Scientist: The target is a bacterial DUF86 domain-containing protein, with this sequence: MLPSLKNDLMYLLNILECIEKIILYSADCAGAEDFFEKNEQMNFNATLNLLTNIGENVGKISKELKQIYSDVDWSLIKSFRNRVVHDYINIDTFMVFDIITNDLKMLRGTIMNIVGIELDKGSFDTEEYEVAKKSFYYRHIKFN

The starting minibinder is: MTKKEGLATLARIFVHHLANRLRQLARERREAGLPPPTEEEAEAVFDEVWAKYRAEKERKLAAL

Computed backbone of the complex, before any changes:
Amino acid sequence: MLPSLKNDLMYLLNILECIEKIILYSADCAGAEDFFEKNEQMNFNATLNLLTNIGENVGKISKELKQIYSDVDWSLIKSFRNRVVHDYINIDTFMVFDIITNDLKMLRGTIMNIVGIELDKGSFDTEEYEVAKKSFYYRHIKFN
Amino acid sequence: MTKKEGLATLARIFVHHLANRLRQLARERREAGLPPPTEEEAEAVFDEVWAKYRAEKERKLAAL
Repeated sequence: MLPSLKNDLMYLLNILECIEKIILYSADCAGAEDFFEKNEQMNFNATLNLLTNIGENVGKISKELKQIYSDVDWSLIKSFRNRVVHDYINIDTFMVFDIITNDLKMLRGTIMNIVGIELDKGSFDTEEYEVAKKSFYYRHIKFN
Repeated sequence: MTKKEGLATLARIFVHHLANRLRQLARERREAGLPPPTEEEAEAVFDEVWAKYRAEKERKLAAL
């Protein structure tokens, strides 16, 4: 067993939960300004935090897993954090909305595929996965 | 094209440009037999592309 892969399931599930919450919080928004103003900016501000969390969890994924799935743009995904953190003075509402409307659904599919493959290979622990499916912390993930 | 549409388009252009630059960096390292780009190398590419994006955005906002 590769010890570094032991935690990768958790990081991938954390990313999936963040994605599902962002999709939920941005539902029915026609544009960047509409989303920015929704719910007194609460959904927008939560989304900034969730994008940062996605980038941080990508950073924690093992080099071994990233080498196996080297066709995934890991550095581009990690850049979500830098886009939010880099420009604190004038947060770019159009950049945020572009990420959440154009990138997240493809990322979700990519992450779900990795999880499925690594479970089938026995690299990810099936019991840990079944426990996660019942967890309140992952309740927004659309499990198979 | 409206001002809002122009800003949205600029954001998409930035993402495309960043993705291409990061893929190029990874390809060049692989072809040289080197490890994948470091976080610092990827961050340097991000900073360069971001600076160009911010400059173009400011230019568009100044053009009334």

Colleague: All structures and outcomes here are computed predictions, and none is confirmed by experiment.

Scientist: The first candidate changes the binder's Lys4 to Glu, Ala19 to Lys and Trp50 to Glu. On the target, Lys4 meets Glu33 and Phe94, Ala19 touches Leu76, and Trp50 rests against Arg83, His86 and Met95. What happens?

Colleague: Predicted binding is improved, and this becomes the parent sequence. Lys19 and Glu50 form salt bridges with target Asp103 and Arg83. Glu4 hydrogen-bonds to the backbone of target Glu33, despite their like charges. The new pairings plausibly help, though their shares can't be separated.

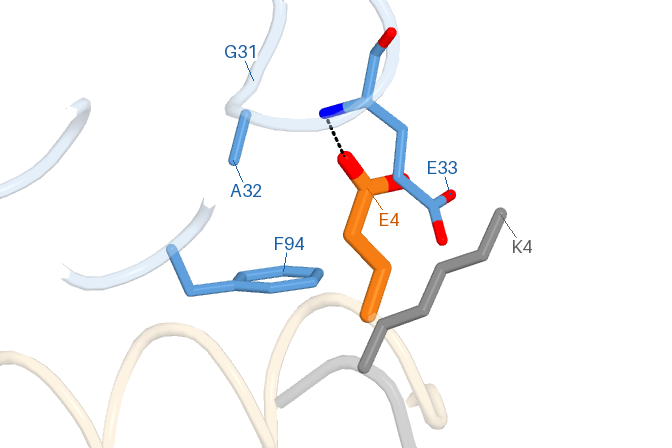
Lys4 to Glu near target Glu33 and Phe94, with the old side chain gray, the new one orange and target residues blue. Only one of the repeated predictions is pictured each time, with dashes for its possible hydrogen bonds; the text follows the consensus of the predictions, so the two can differ.

Scientist: What about Leu7 to Trp, Ala11 to Gly, Arg12 to Glu and Phe14 to Ile? In this first helix, Leu7 and Ala11 touch target Phe94, Arg12 touches Asp98, and Phe14 touches Met95.

Colleague: A large predicted loss, with no reliable placement of the binder. Glycine may loosen the helix, and Glu12 could repel target Asp98.

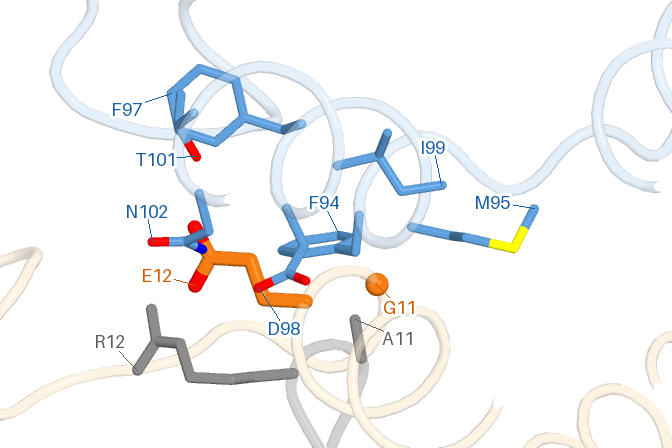
Ala11 to Gly and Arg12 to Glu, overlaid on the parent's pose near target Phe94 and Asp98.

Scientist: And Leu7 to Gln with Ala8 to Tyr? Leu7 lies against target Phe94, which Ala8 only grazes.

Colleague: Predicted affinity is much lower, and the pose is uncertain. Polar glutamine may cover the aromatic ring less well than leucine, or tyrosine may crowd it.

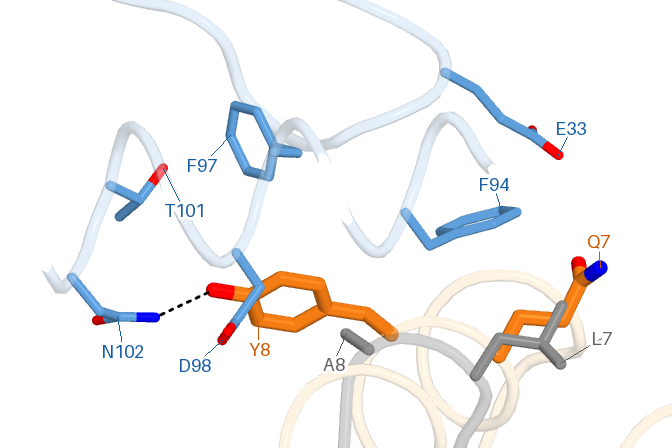
Leu7 to Gln and Ala8 to Tyr beside target Phe94 and Phe97.

Scientist: Take Leu18 to Gln, Ala42 to Gly and Tyr53 to Phe. On the target, Leu18 contacts Leu76, Ala42 skims Ser75 and Ser79, and Tyr53 hydrogen-bonds to Asp92.

Colleague: That is a far poorer predicted binder, without a dependable pose. Phenylalanine lacks the hydroxyl for that hydrogen bond, and Gln18 probably suits the target's leucine poorly.

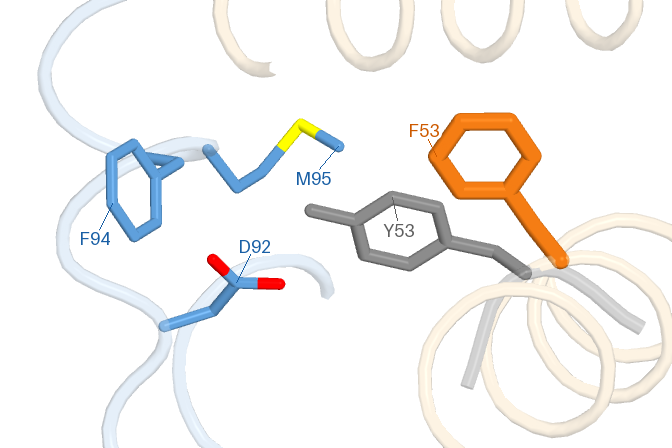
Tyr53 to Phe near target Asp92 and Met95.

Scientist: How about Lys19 to Glu, Glu43 to Pro and Lys57 to Tyr? They currently form salt bridges with target Asp103, Arg83 and Asp92, respectively.

Colleague: The set is predicted to be very harmful, and no convincing complex emerges. None of the replacements can keep its charge pairing, and proline may disrupt the binder's second helix.

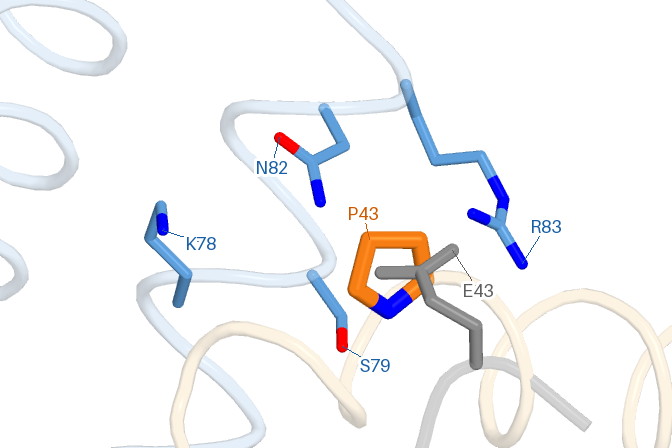
Glu43 to Pro, overlaid on the parent's pose near target Ser79, Asn82 and Arg83.

Scientist: Suppose we make Glu4 to Ala, Arg12 to Tyr, Phe46 to Arg and Glu50 to Leu. On the target, Glu4 meets Glu33 and Phe94, Arg12 touches Asp98, Phe46 covers Ser79, Phe80 and Arg83, and Glu50 pairs with Arg83.

Colleague: Predicted binding is sharply reduced. The binder sits differently, with none of the four new residues in lasting contact. Placing an arginine beside target Arg83 while removing an acidic partner may disfavor the original arrangement.

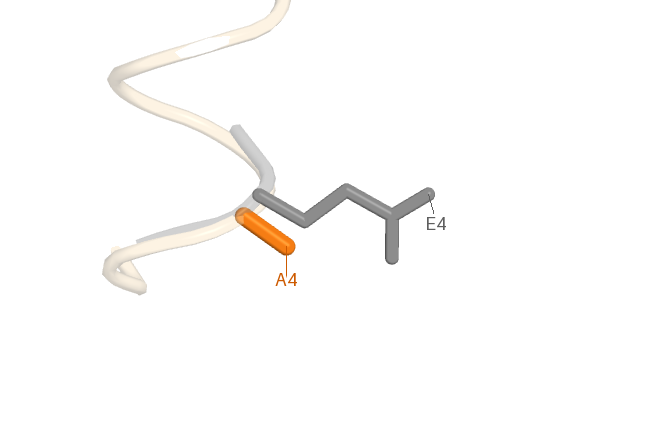
Glu4 to Ala, with the old binder overlaid on the new pose and no target residue near enough to draw.

Scientist: What of Phe14 to Ala and Ala42 to Asn? Phe14 leans on target Met95, while Ala42 hardly reaches target Ser75 and Ser79.

Colleague: A predicted gain, so both enter the parent sequence. Ala14 makes no consistent contact and Asn42 stays marginal, but the binder's Ala11, Val15 and Tyr53 now touch target Met95. Removing the bulky ring may let them settle closer, though neither mutation appears alone.

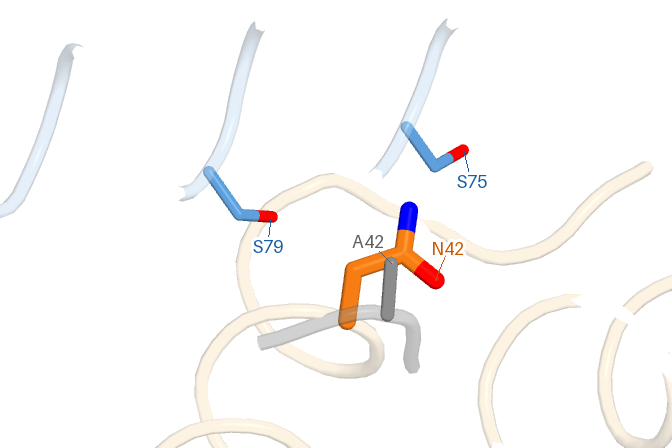
Ala42 to Asn beside target Ser75 and Ser79.

Scientist: Now Glu4 to Ala, Leu18 to Asp and Leu22 to Val? Glu4 bonds to the backbone of target Glu33, both leucines touch target Leu76, and Leu22 also meets Ser75.

Colleague: Predicted affinity is far lower. The pose shifts, and although Asp18 pairs with target Arg83, the backbone bond and both contacts with Leu76 disappear. One salt bridge apparently cannot make up for those losses.

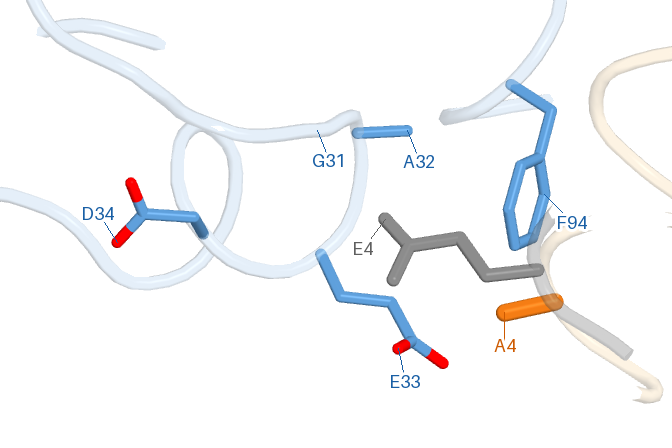
Glu4 to Ala near target Glu33 and Phe94.

Scientist: Consider Ala11 to Ser, Leu22 to Tyr, Glu43 to Ala and Tyr53 to Phe. Their target partners include Phe94 and Met95 for Ala11, Leu76 for Leu22, Arg83 for Glu43, and Asp92 for Tyr53.

Colleague: This is a much poorer predicted binder, with no trustworthy pose. Serine brings polarity to a greasy patch, while Ala43 and Phe53 cannot keep the old polar bonds. Any of these could matter.

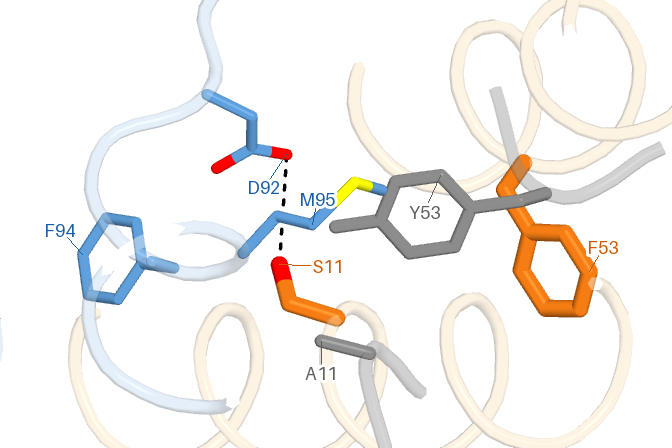
Ala11 to Ser and Tyr53 to Phe near target Asp92, Phe94 and Met95.

Scientist: And Lys19 to Asn, Phe46 to Asn and Asp47 to Pro? Lys19 pairs with target Asp103, Phe46 lies across target Ser79, Phe80, Arg83 and Met95, and Asp47 pairs with Arg83.

Colleague: Predicted binding is greatly reduced, and the binder's position is unresolved. Losing two charges and a broad aromatic surface probably hurts, as may proline within a helix.

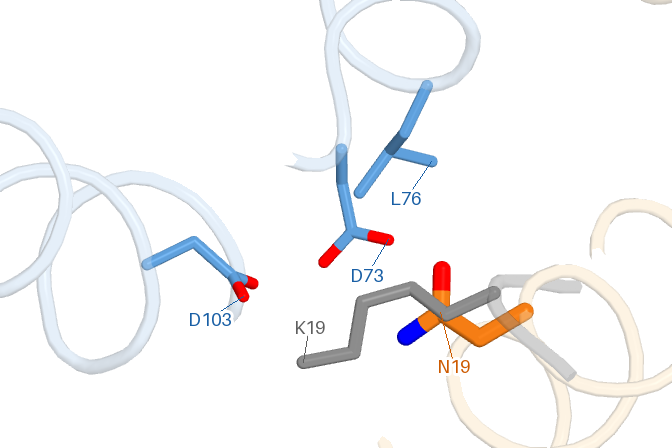
Lys19 to Asn, overlaid on the parent's pose near target Asp73, Leu76 and Asp103.

Scientist: What about Glu4 to Arg with Tyr53 to His? Glu4 contacts target Glu33 and Phe94, and Tyr53 contacts target Asp92 and Met95.

Colleague: A heavy predicted loss. His53 preserves tyrosine's contacts, including the hydrogen bond, but Arg4 only brushes its neighbors, despite opposing Glu33 in charge. Binder Arg12 also loses its salt bridge to target Asp98. That hints at position 4, without clearing histidine.

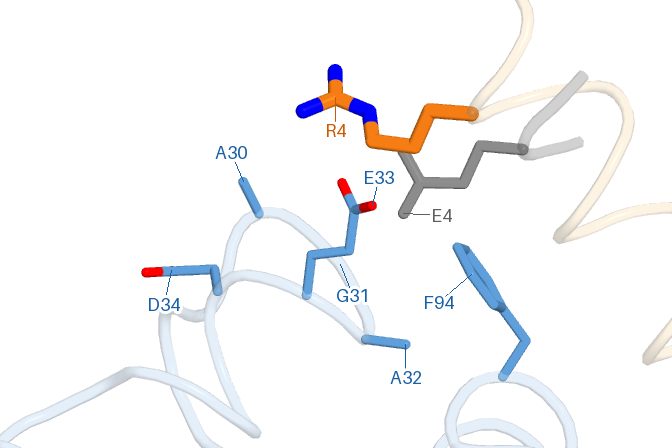
Glu4 to Arg beside target Glu33 and Phe94.

Scientist: Next is Glu4 to Ala, Leu18 to Phe, Leu22 to Met and Asp47 to Glu. On the target, Glu4 bonds to Glu33's backbone, the leucines meet Leu76, and Asp47 pairs with Arg83.

Colleague: Together they are predicted to be strongly harmful. Met22 and Glu47 retain the old contacts, whereas Ala4 loses the hydrogen bond and Phe18 fails to hold target Leu76. Shape, as well as hydrophobicity, may matter at 18.

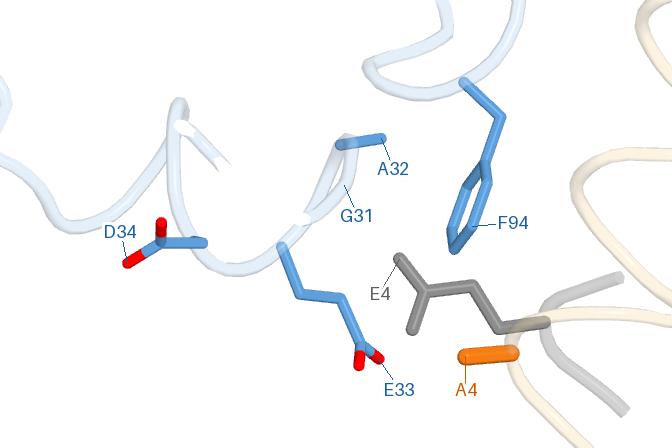
Glu4 to Ala next to target Glu33 and Phe94.

Scientist: How do Leu7 to Phe and Leu22 to Asn fare? Leu7 touches target Phe94, and Leu22 touches target Ser75 and Leu76.

Colleague: Predicted affinity is much lower, with no credible docking. A rigid ring may fit poorly at 7, and asparagine is probably a weak partner for the target's leucine.

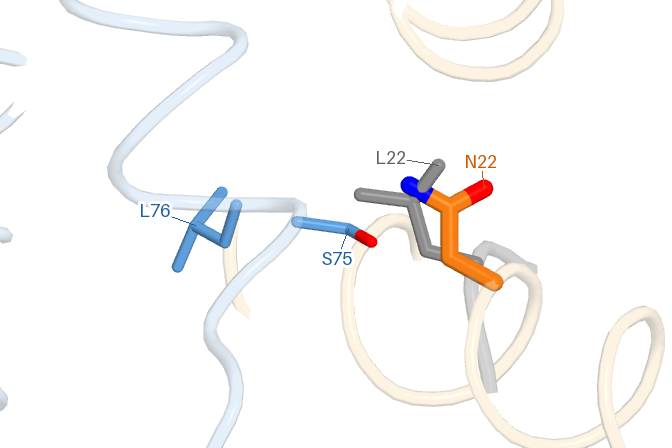
Leu22 to Asn, overlaid on the parent's pose beside target Ser75 and Leu76.

Scientist: Take Ala8 to Gln, Val15 to Ile, Pro36 to Asp and Glu39 to Asp. On the target, Ala8 touches Phe94, Val15 meets Met95, Asp98 and Ile99, and Glu39 engages Lys78 and Asn82. Pro36, in a loop, has no regular partner.

Colleague: This is a better predicted binder and becomes the parent sequence. Gln8 hydrogen-bonds to the backbone of target Phe94 and reaches Phe97. Ile15 keeps valine's partners, Asp39 keeps the salt bridge to Lys78, and Asp36 grazes target Lys63. The added bond and fuller packing at 15 are plausible contributors.

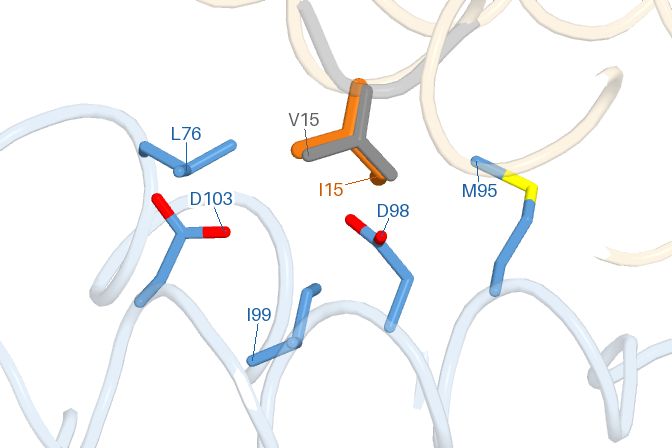
Val15 to Ile among target Met95, Asp98 and Ile99.

Scientist: Then Gln8 to Val, Ile15 to Ser, Arg23 to Asn and Tyr53 to Ala? Gln8 and Ile15 hold the contacts just described, Arg23 pairs with target Asp73, and Tyr53 meets target Asp92 and Met95.

Colleague: The predicted loss is large, leaving no clear pose. All four side chains shrink, probably sacrificing both polar bonds and coverage of target Met95.

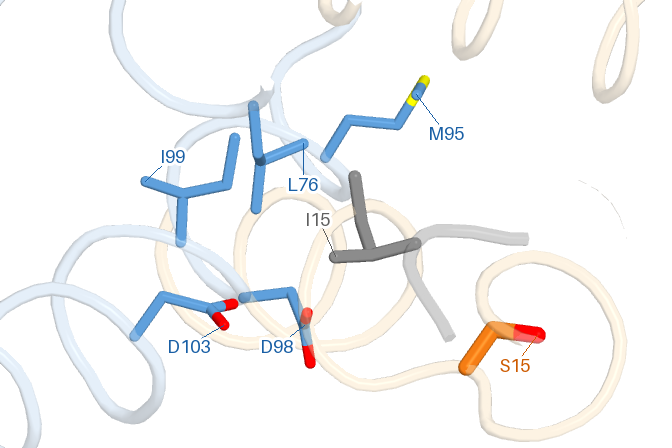
Ile15 to Ser, overlaid on the parent's pose near target Met95, Asp98 and Ile99.

Scientist: What about Gln8 to Arg, Glu43 to Ser and Glu50 to Lys? Gln8 bonds to target Phe94's backbone, and both glutamates pair with target Arg83.

Colleague: Predicted binding is reduced. Arg8 still touches target Phe94 and Phe97 but lacks the hydrogen bond, and both salt bridges go. Lys50 finds the backbone of target Asn90, which seems insufficient compensation.

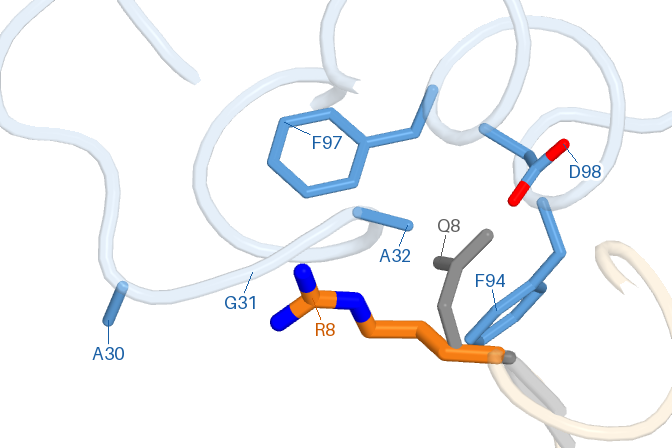
Gln8 to Arg near target Phe94 and Phe97.

Scientist: And Glu4 to Lys, Ile15 to Ala and Asp36 to Pro? On the target, Glu4 bonds to the backbones of Ala32 and Glu33, Ile15 sits among Met95, Asp98 and Ile99, and Asp36 skims Lys63.

Colleague: Predicted affinity is far lower. The binder shifts, and Lys4 trades the backbone bonds for a salt bridge with target Glu33. Ala15 scarcely reaches the target, and Pro36 has no stable contact. The lost backbone bonds and packing probably outweigh the charge match.

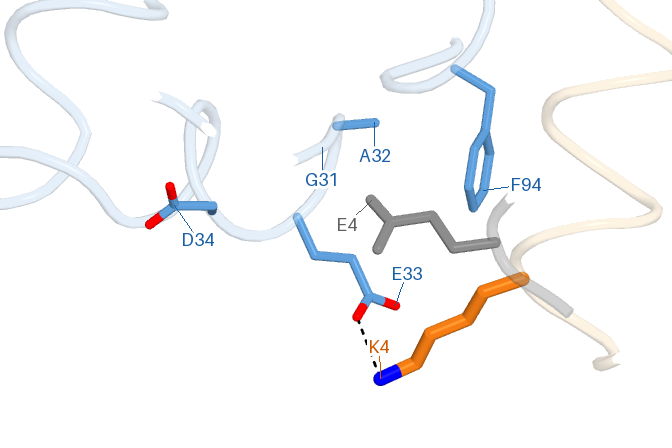
Glu4 to Lys near target Ala32, Glu33 and Phe94.

Scientist: Consider Leu22 to Val, Arg23 to Glu, Asp47 to Asn and Glu50 to Asp. Leu22 touches target Leu76, Arg23 pairs with target Asp73, and both acids pair with target Arg83.

Colleague: These are predicted to be harmful. The binder adopts another pose, where none of the four keeps a contact. Glu23 may repel Asp73, while neutral Asn47 and shorter Asp50 may hold Arg83 less well.

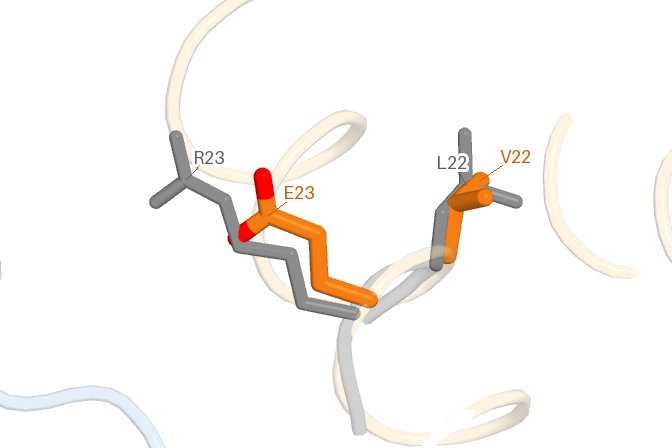
Leu22 to Val and Arg23 to Glu, with the old binder overlaid on the new pose and no target residue near enough to draw.

Scientist: Which design is best overall?

Colleague: The parent sequence that gained Gln8, Ile15, Asp36 and Asp39. It is a far better predicted binder than the start, with a confidently modelled interface: MTKEEGLQTLARIAIHHLKNRLRQLARERREAGLPDPTDEENEAVFDEVEAKYRAEKERKLAAL

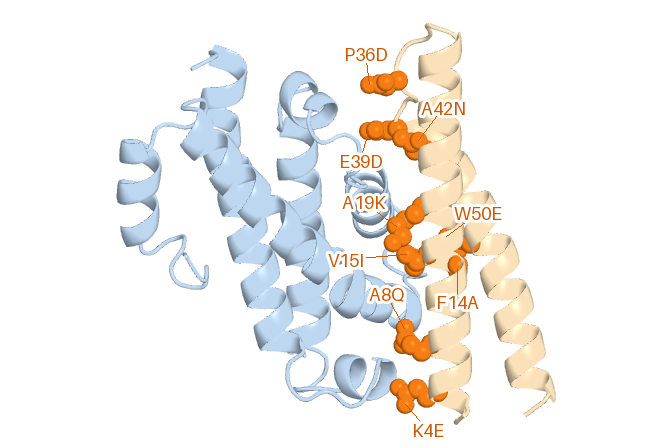
The whole final complex, with the target pale blue, the binder pale orange and side chains that differ from the start as orange spheres.

Scientist: So what does this target want?

Colleague: The predictions favor nonpolar packing surrounded by matched polar groups, although every mutation comes in company, so individual preferences are inferred. The binder's Leu7, small Ala11 and Ile15 cover target Phe94, Met95 and Ile99. Leucines at 18 and 22 meet target Leu76, and aromatic Phe46 spans target Phe80, Arg83 and Met95.

Around these, they favor basic binder residues at 12, 19, 23 and 57, facing target Asp98, Asp103, Asp73 and Asp92. Acids at 43, 47 and 50 surround target Arg83, and one at 39 meets Lys78. The binder's Glu4, Gln8 and Arg54 hydrogen-bond to the target backbone, and its Tyr53 to Asp92.

They disfavor shrinking the main packing residues or making them polar, reversing paired charges, and putting proline or glycine in the helices. Extra bulk deserves caution too, and so does choosing by charge alone: at position 4, the favored designs carry glutamate right beside the target's own Glu33.